# Minibinder variants against a DUF503 domain-containing protein

The target was a DUF503 domain-containing protein from unclassified Candidatus Aminicenantes.

Target sequence: MVIGLLALEIFLPYSQSLKDKRKVLNTLRDRVHSRFNAAFAELDYQDKWQRSRIGIVTLNSQKGVVDQVLQKICRDVEENLEGEIILSEFHYF

Starting binder sequence: SVEELFYALLQNLLDAVVDYGGAKKRLAKAEASGAADDKVEKAQGEVAKGKKEVKKNYKKVQKALKENPNHPSTPLVKYRADRLMQYANQ

Predicted complex (target, then binder):
């Protein structure tokens, strides 16, 4: 059993309120949930309107499958985020 | 590790960029509302301080990149730092 965590630090240069950030994060969450077998949460900077740390987790019997899913999610976020990924971290348990 | 240093420096730069953007917005609001001269001057000081902090943190990133030119993460860290500076200068 392998559990994978993708942690992303993101910058939202066009966000002008916590409401704007919530809309961006909700769109990302809904997209991840609809396309992948993964859970999504904001991990830090809940009080910041232009910054967030998000966590995305999945599990599988094989690390190779977990890694492929997380890599696909990371590319999907990169392509669809109205903002910038500043840091991406992959952790396997 | 070099990876941990890059991470910390990018986070510090991001913090400075966000703070600078906030200071610029507060100054613009004070000017648009016709706030008293001392309130505008205080907001201008915050913008100047924010700009200085962005420049200082960007220099720290550049120093770390220069000291680690062949690290596998160096090209990506440079790209992300330069993107942050583009946003700061808008």
């Amino acid at each position: 059993m392998v559990i994978g965590l993708l942690a992303l630090e993101i910058f939202l240069p066009y966000s002008q309120s916590l409401k704007d950030k919530r809309k961006v994060l909700n769109t990302l969450r809904d997209r991840v949930h609809s396309r992948f077998n993964a859970a999504f949460a904001e991990l830090d900077y809940q009080d910041k309107w232009q910054r967030s740390r998000i966590g995305i987790v999945t599990l599988n019997s094989q690390k190779g499958v977990v890694d492929q899913v997380l890599q696909k999610i990371c590319r999907d976020v990169e392509e669809n985020l109205e903002g910038e990924i500043i840091l991406s971290e992959f952790h396997y348990f | 590790s070099v990876e941990e240093l890059f991470y910390a420096l990018l986070q510090n730069l991001l913090d400075a960029v966000v703070d600078y953007g906030g200071a610029k917005k507060r100054l613009a609001k004070a000017e648009a509302s016709g706030a008293a001269d001392d309130k505008v001057e205080k907001a201008q000081g915050e913008v100047a301080k924010g700009k200085k902090e962005v420049k200082k943190n960007y220099k720290k990133v550049q120093k770390a990149l220069k000291e680690n030119p062949n690290h596998p993460s160096t090209p990506l860290v440079k790209y992300r730092a330069d993107r942050l500076m583009q946003y700061a200068n808008q």

All structures and binding outcomes described here were computed, and none was measured experimentally.

## Round 1: D15R and K25N

On binder helix 1, D15 formed a salt bridge with target R51, while K25 grazed target Q16 and W49. Versus the starting design, the D15R/K25N variant was predicted to be the weaker binder, and it was dropped. It could not be placed reliably on the target. An arginine facing R51 may have replaced attraction with repulsion, though K25N could also have contributed.

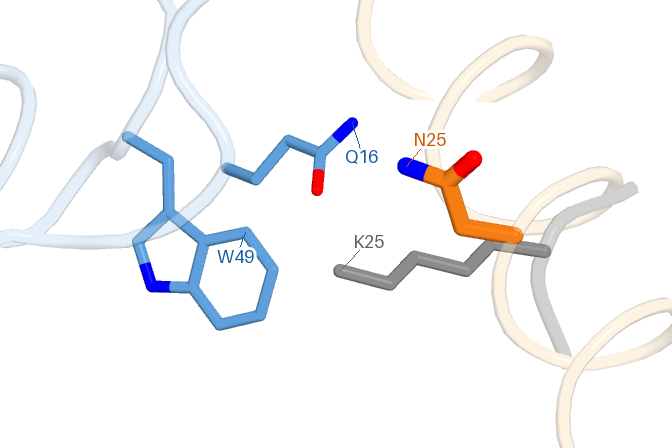
Binder K25N near target Q16 and W49, with the old side chain in gray, the new one in orange and target residues in blue. Here and below, any dashes link polar atoms that lie close in one sampled model; the text counts only contacts that most of the models share.

## Round 2: Y87V

Binder Y87, on helix 3, lay against target F11, P13 and E84 and hydrogen-bonded to E84. Adding Y87V was expected to weaken binding, so tyrosine stayed. The variant's binding mode was uncertain. Valine was probably too short to cover this patch, and its side chain cannot hydrogen-bond.

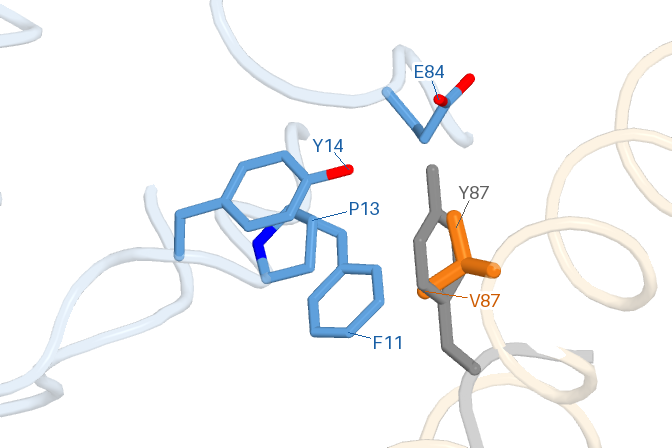
Binder Y87V with target F11, P13, Y14 and E84.

## Round 3: R80V

Binder R80, on helix 3, rested on target I85 and I86 and hydrogen-bonded to their backbone. The R80V mutation hurt predicted binding and was discarded. No dependable complex emerged. The exposed backbone of this target strand likely favored a long hydrogen-bond donor.

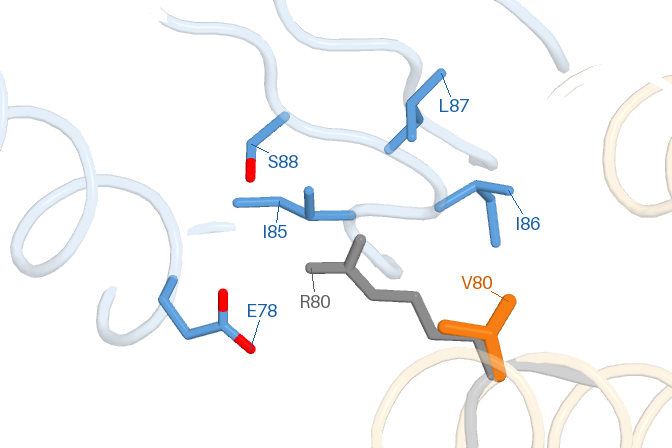
Binder R80V, overlaid on the earlier design's pose, with target E78, I85, I86, L87 and S88.

## Round 4: V18I

Binder V18, on helix 1, touched target F11. Versus the starting design, the V18I variant was predicted to be a far stronger binder, and it became the working design. I18 still met F11, and binder V17 now joined it, while binder L10 lost contact with target I86. The extra carbon may have given a snugger hydrophobic fit around the aromatic ring.

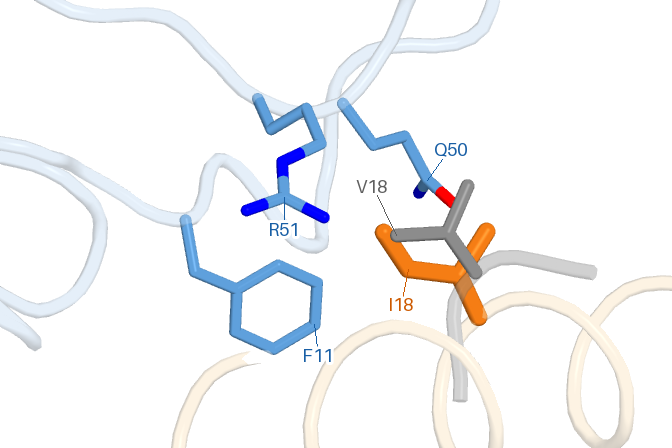
Binder V18I with target F11, Q50 and R51.

## Round 5: R83L

Binder R83, on helix 3, lay along target E84 and formed a salt bridge with it. Adding R83L was expected to make binding weaker, so arginine was retained. Leucine still touched E84, but the charge pair was gone, which probably explained the setback. Elsewhere, binder I18 reached target R51 and binder V17 left target F11.

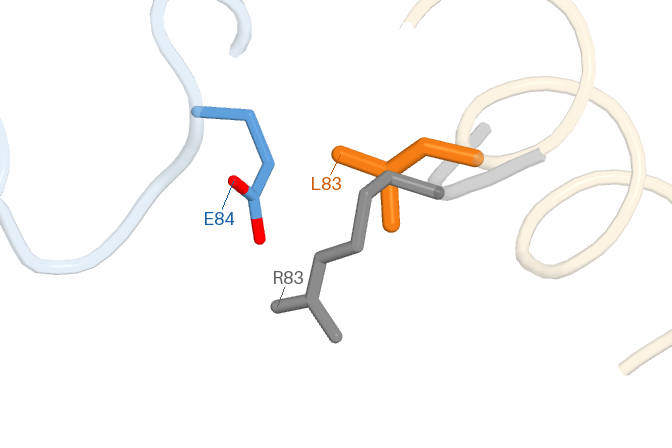
Binder R83L beside target E84.

## Round 6: Q11L and Y87H

Binder Q11, on helix 1, hydrogen-bonded to target E9, and binder Y87 covered target F11, P13 and E84. Together, Q11L and Y87H helped predicted binding, and both entered the working design. L11 traded the hydrogen bond for packing against target L87, while H87 kept all of tyrosine's partners and the hydrogen bond to E84. The leucine pairing plausibly buried more nonpolar surface, but neither mutation was tested alone.

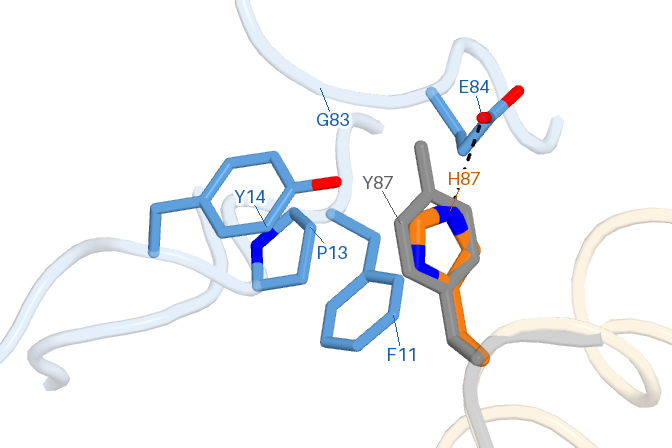
Binder Y87H with target F11, P13, Y14, G83 and E84.

## Round 7: K25R and D38S

Neither binder K25, on helix 1, nor D38, on helix 2, had a lasting contact with the target. Versus the working design, the K25R/D38S variant was modelled as about an equally good binder and was not adopted. R25 only brushed target Q50, and S38 found no partner. Both positions seemed too peripheral to matter much.

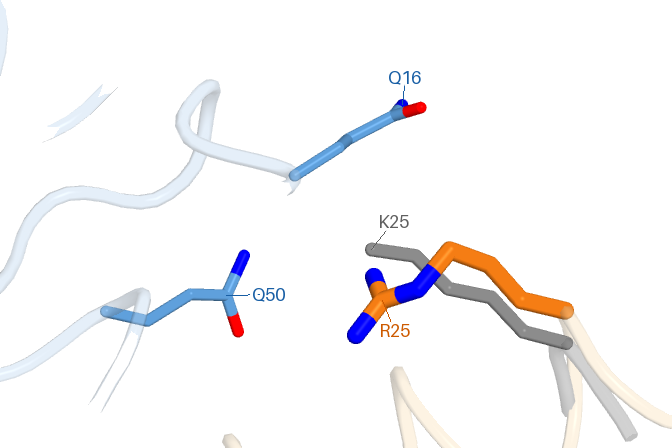
Binder K25R near target Q16 and Q50.

## Round 8: D15E and R83F

Binder D15 and R83 made salt bridges with target R51 and E84, respectively. Adding D15E and R83F was expected to make binding much weaker, and both were rejected. The variant had no trustworthy placement. Phenylalanine could not replace arginine's charge, and the longer glutamate may have fitted R51 poorly, but their effects could not be separated.

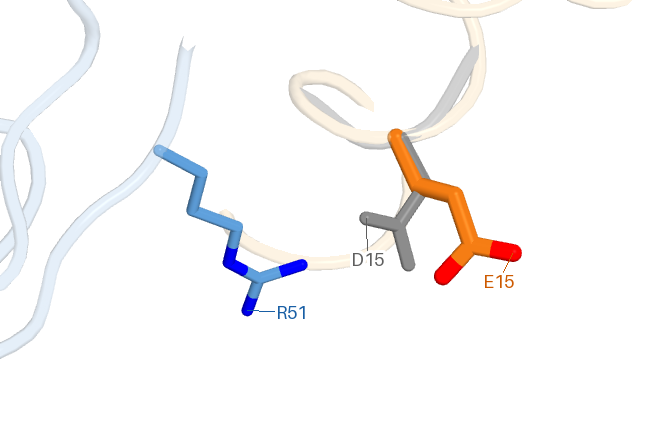
Binder D15E, overlaid on the earlier design's pose, with target R51.

## Round 9: Y7K and K42A

Binder Y7, on helix 1, leaned on target L87 and E89, whereas binder K42, on helix 2, had no stable target contact. The Y7K and K42A mutations helped computed binding and were carried forward. K7 kept both neighbors and added a salt bridge with E89, while A42 remained outside the interface. Lysine likely suited this spot by offering a hydrocarbon stem to the leucine and a charge to the glutamate, although a contribution from K42A was not excluded.

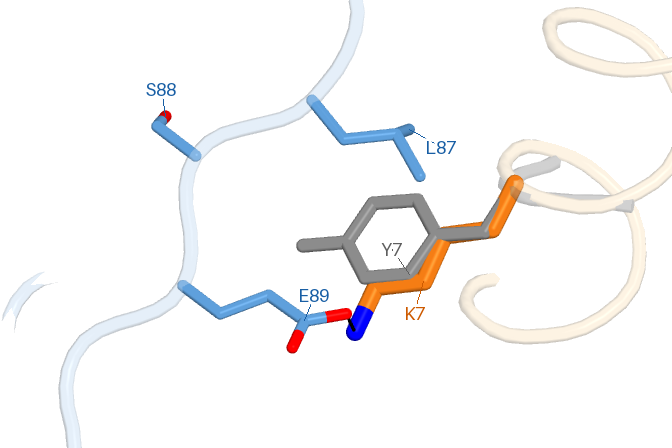
Binder Y7K with target L87, S88 and E89.

## Round 10: K7H and R80N

Binder K7 paired with target E89. Binder R80 by now formed a salt bridge with target E78, hydrogen-bonded to the I85 backbone and lay across I85 and I86. Versus the working design, the K7H/R80N variant was predicted to be a far weaker binder and was set aside.

H7 still touched target L87 and hydrogen-bonded to E89. N80 contacted target I86 and bonded to its backbone, while binder R83 lost its packing against target E84. The new hydrogen bonds apparently could not make up for the lost salt bridges.

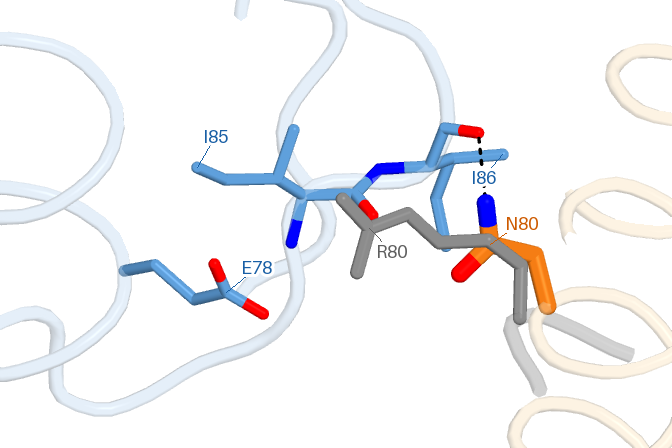
Binder R80N with target E78, I85 and I86.

## Round 11: I18Y and R80Q

Binder I18 sat against target F11, and binder R80 spanned target E78, I85 and I86. The I18Y and R80Q mutations badly hurt predicted binding, so neither was kept. The modelled complex was too uncertain to assign contacts. Tyrosine may have crowded F11, and glutamine lacked arginine's reach and charge.

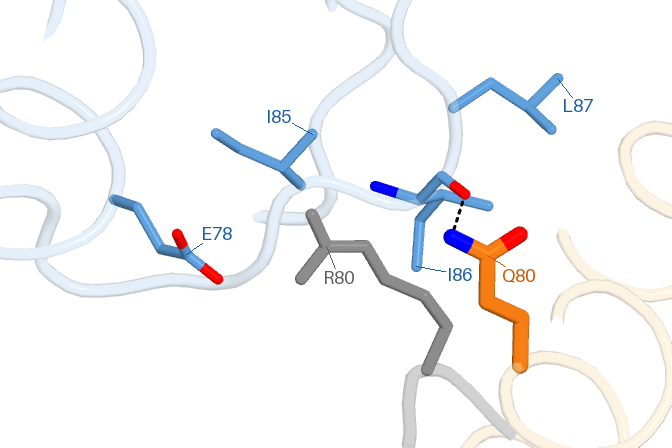
Binder R80Q with target E78, I85, I86 and L87.

## Round 12: K7M and R80A

Binder K7 and R80 supplied positive charges to target E89 and E78, respectively. Adding K7M and R80A was expected to weaken binding greatly, and the working design stood. No clear bound arrangement was found. Removing both charges was a plausible cause, along with losing most of the side chain that covered target I85 and I86.

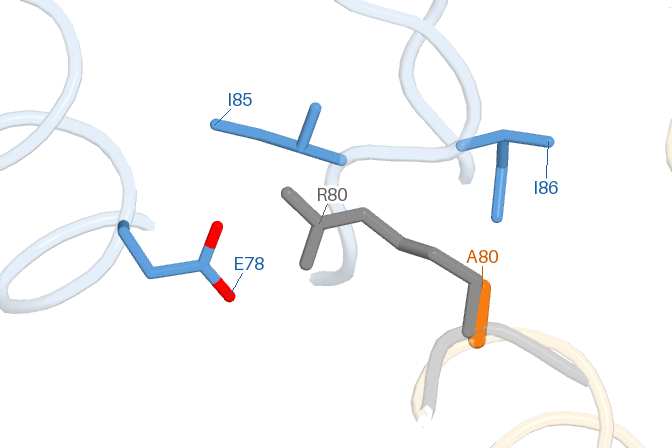
Binder R80A, overlaid on the earlier design's pose, with target E78, I85 and I86.

## Round 13: D15Y and R80L

Binder D15 paired with target R51, and binder R80 with target E78. Versus the working design, the D15Y/R80L variant was computed to be a much weaker binder and was dropped. Its position on the target was unresolved. Uncharged bulk presumably made a poor substitute for a salt bridge at one or both sites.

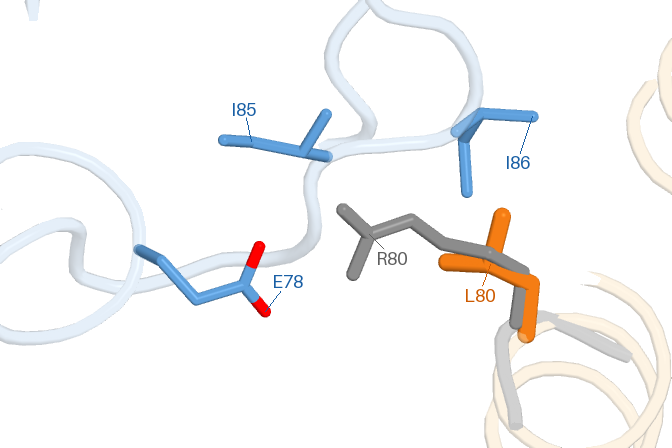
Binder R80L, overlaid on the earlier design's pose, with target E78, I85 and I86.

## Round 14: L14M

Binder L14, on helix 1, nestled against target F11 and I86. The L14M mutation was roughly neutral for predicted binding, so leucine stayed. Methionine kept both contacts and also reached target R51. A flexible hydrophobic side chain of similar size seemed to serve equally well, with no evident benefit from the added contact.

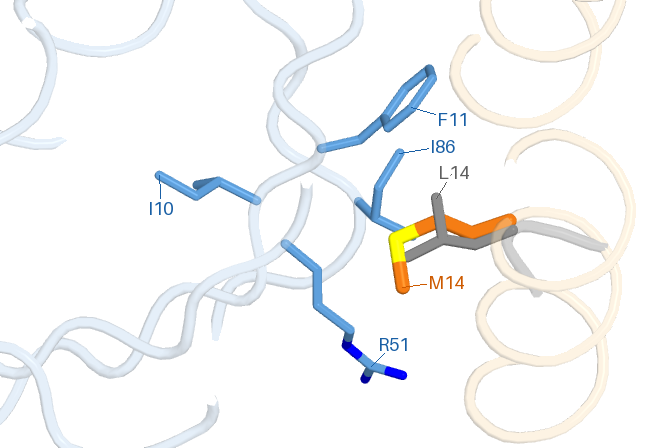
Binder L14M with target I10, F11, R51 and I86.

## Round 15: L11S and L14Y

Binder L11 touched target E9 and L87, while binder L14 touched target F11 and I86. Adding L11S and L14Y was expected to make binding far weaker, and the pair was discarded.

S11 had no persistent target contact, and binder Y14 met target F11, R51 and I86. Binder R80 gained a hydrogen bond to target S88, but binder V17 came away from F11. Serine may have left target L87 partly uncovered, the bulky tyrosine may have disturbed the fit around F11, or both.

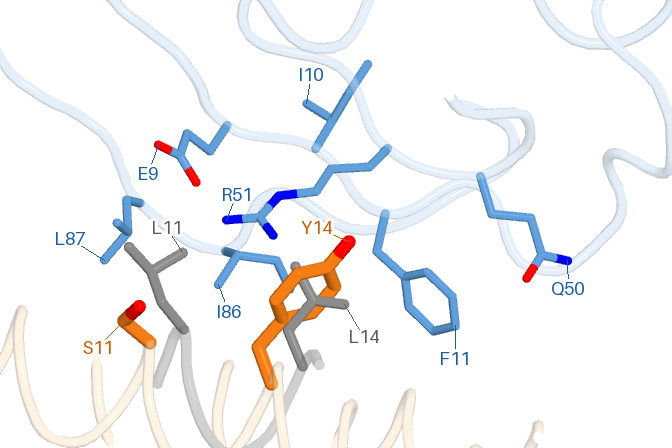
Binder L14Y and L11S with target E9, I10, F11, Q50, R51, I86 and L87.

## Round 16: K7Y and V17L

On binder helix 1, K7 engaged target L87 and E89, and V17 bordered target F11. The K7Y and V17L mutations severely hurt modelled binding and were not kept. Y7 touched only L87, L17 still met F11, and binder L10 lost its contact with target L87. Losing the salt bridge to E89 was a likely factor, consistent with round 9, though the larger L17 could also have shifted the helix.

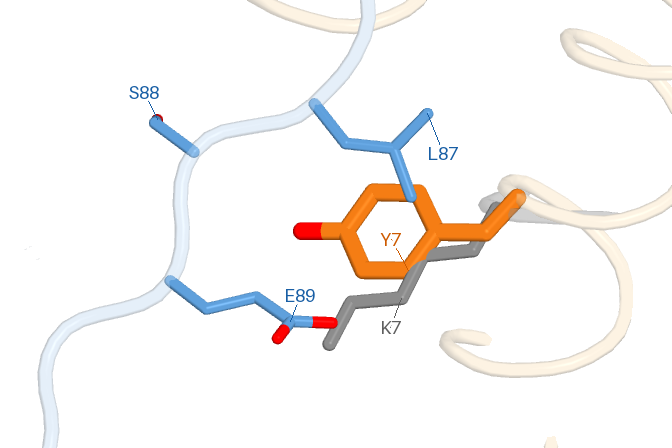
Binder K7Y with target L87, S88 and E89.

## The final design

The best design overall was the working design from round 9, carrying Y7K, Q11L, V18I, K42A and Y87H. It was predicted to bind far better than the start, and its interface was modelled with confidence.

Final binder sequence: SVEELFKALLLNLLDAVIDYGGAKKRLAKAEASGAADDKVEAAQGEVAKGKKEVKKNYKKVQKALKENPNHPSTPLVKYRADRLMQHANQ

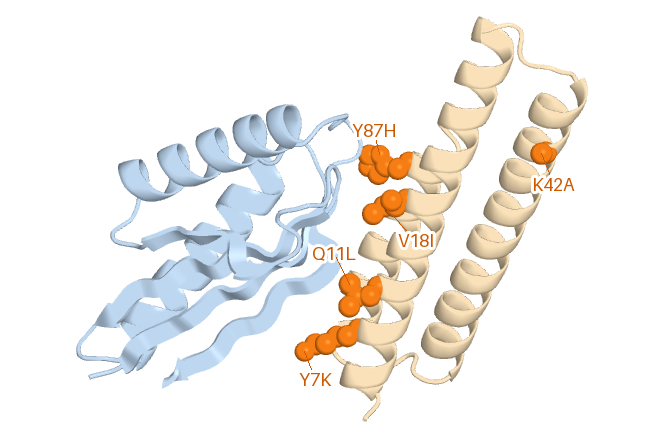
The whole final complex, with the target in pale blue, the binder in pale orange and side chains that differ from the start as orange spheres.

## What the target wants from a binder

The predictions favored hydrophobic cover for target strand residues F11, I86 and L87, supplied by binder L10, L11, L14, V17 and I18 on helix 1 and L84 on helix 3. Isoleucine at binder position 18 gave the only gain traced to a single mutation, and position 14 accepted leucine or methionine. Binder position 87 appeared to need a ring, histidine or tyrosine, that could cover target F11 and P13 while hydrogen-bonding to E84.

Around this core, the predictions favored complementary charges: binder K7 with target E89, binder D15 with target R51, binder R80 with target E78, and binder R83 with target E84. R80 also bonded to the target's strand backbone, and every variant lacking it fared worse.

The clearest things to avoid were aliphatic replacements for binder R80 or R83 and valine at position 87. Replacing binder K7 or D15, shrinking L11 to serine, enlarging V17, and placing tyrosine at 14 or 18 were also disfavored, though only in paired mutations.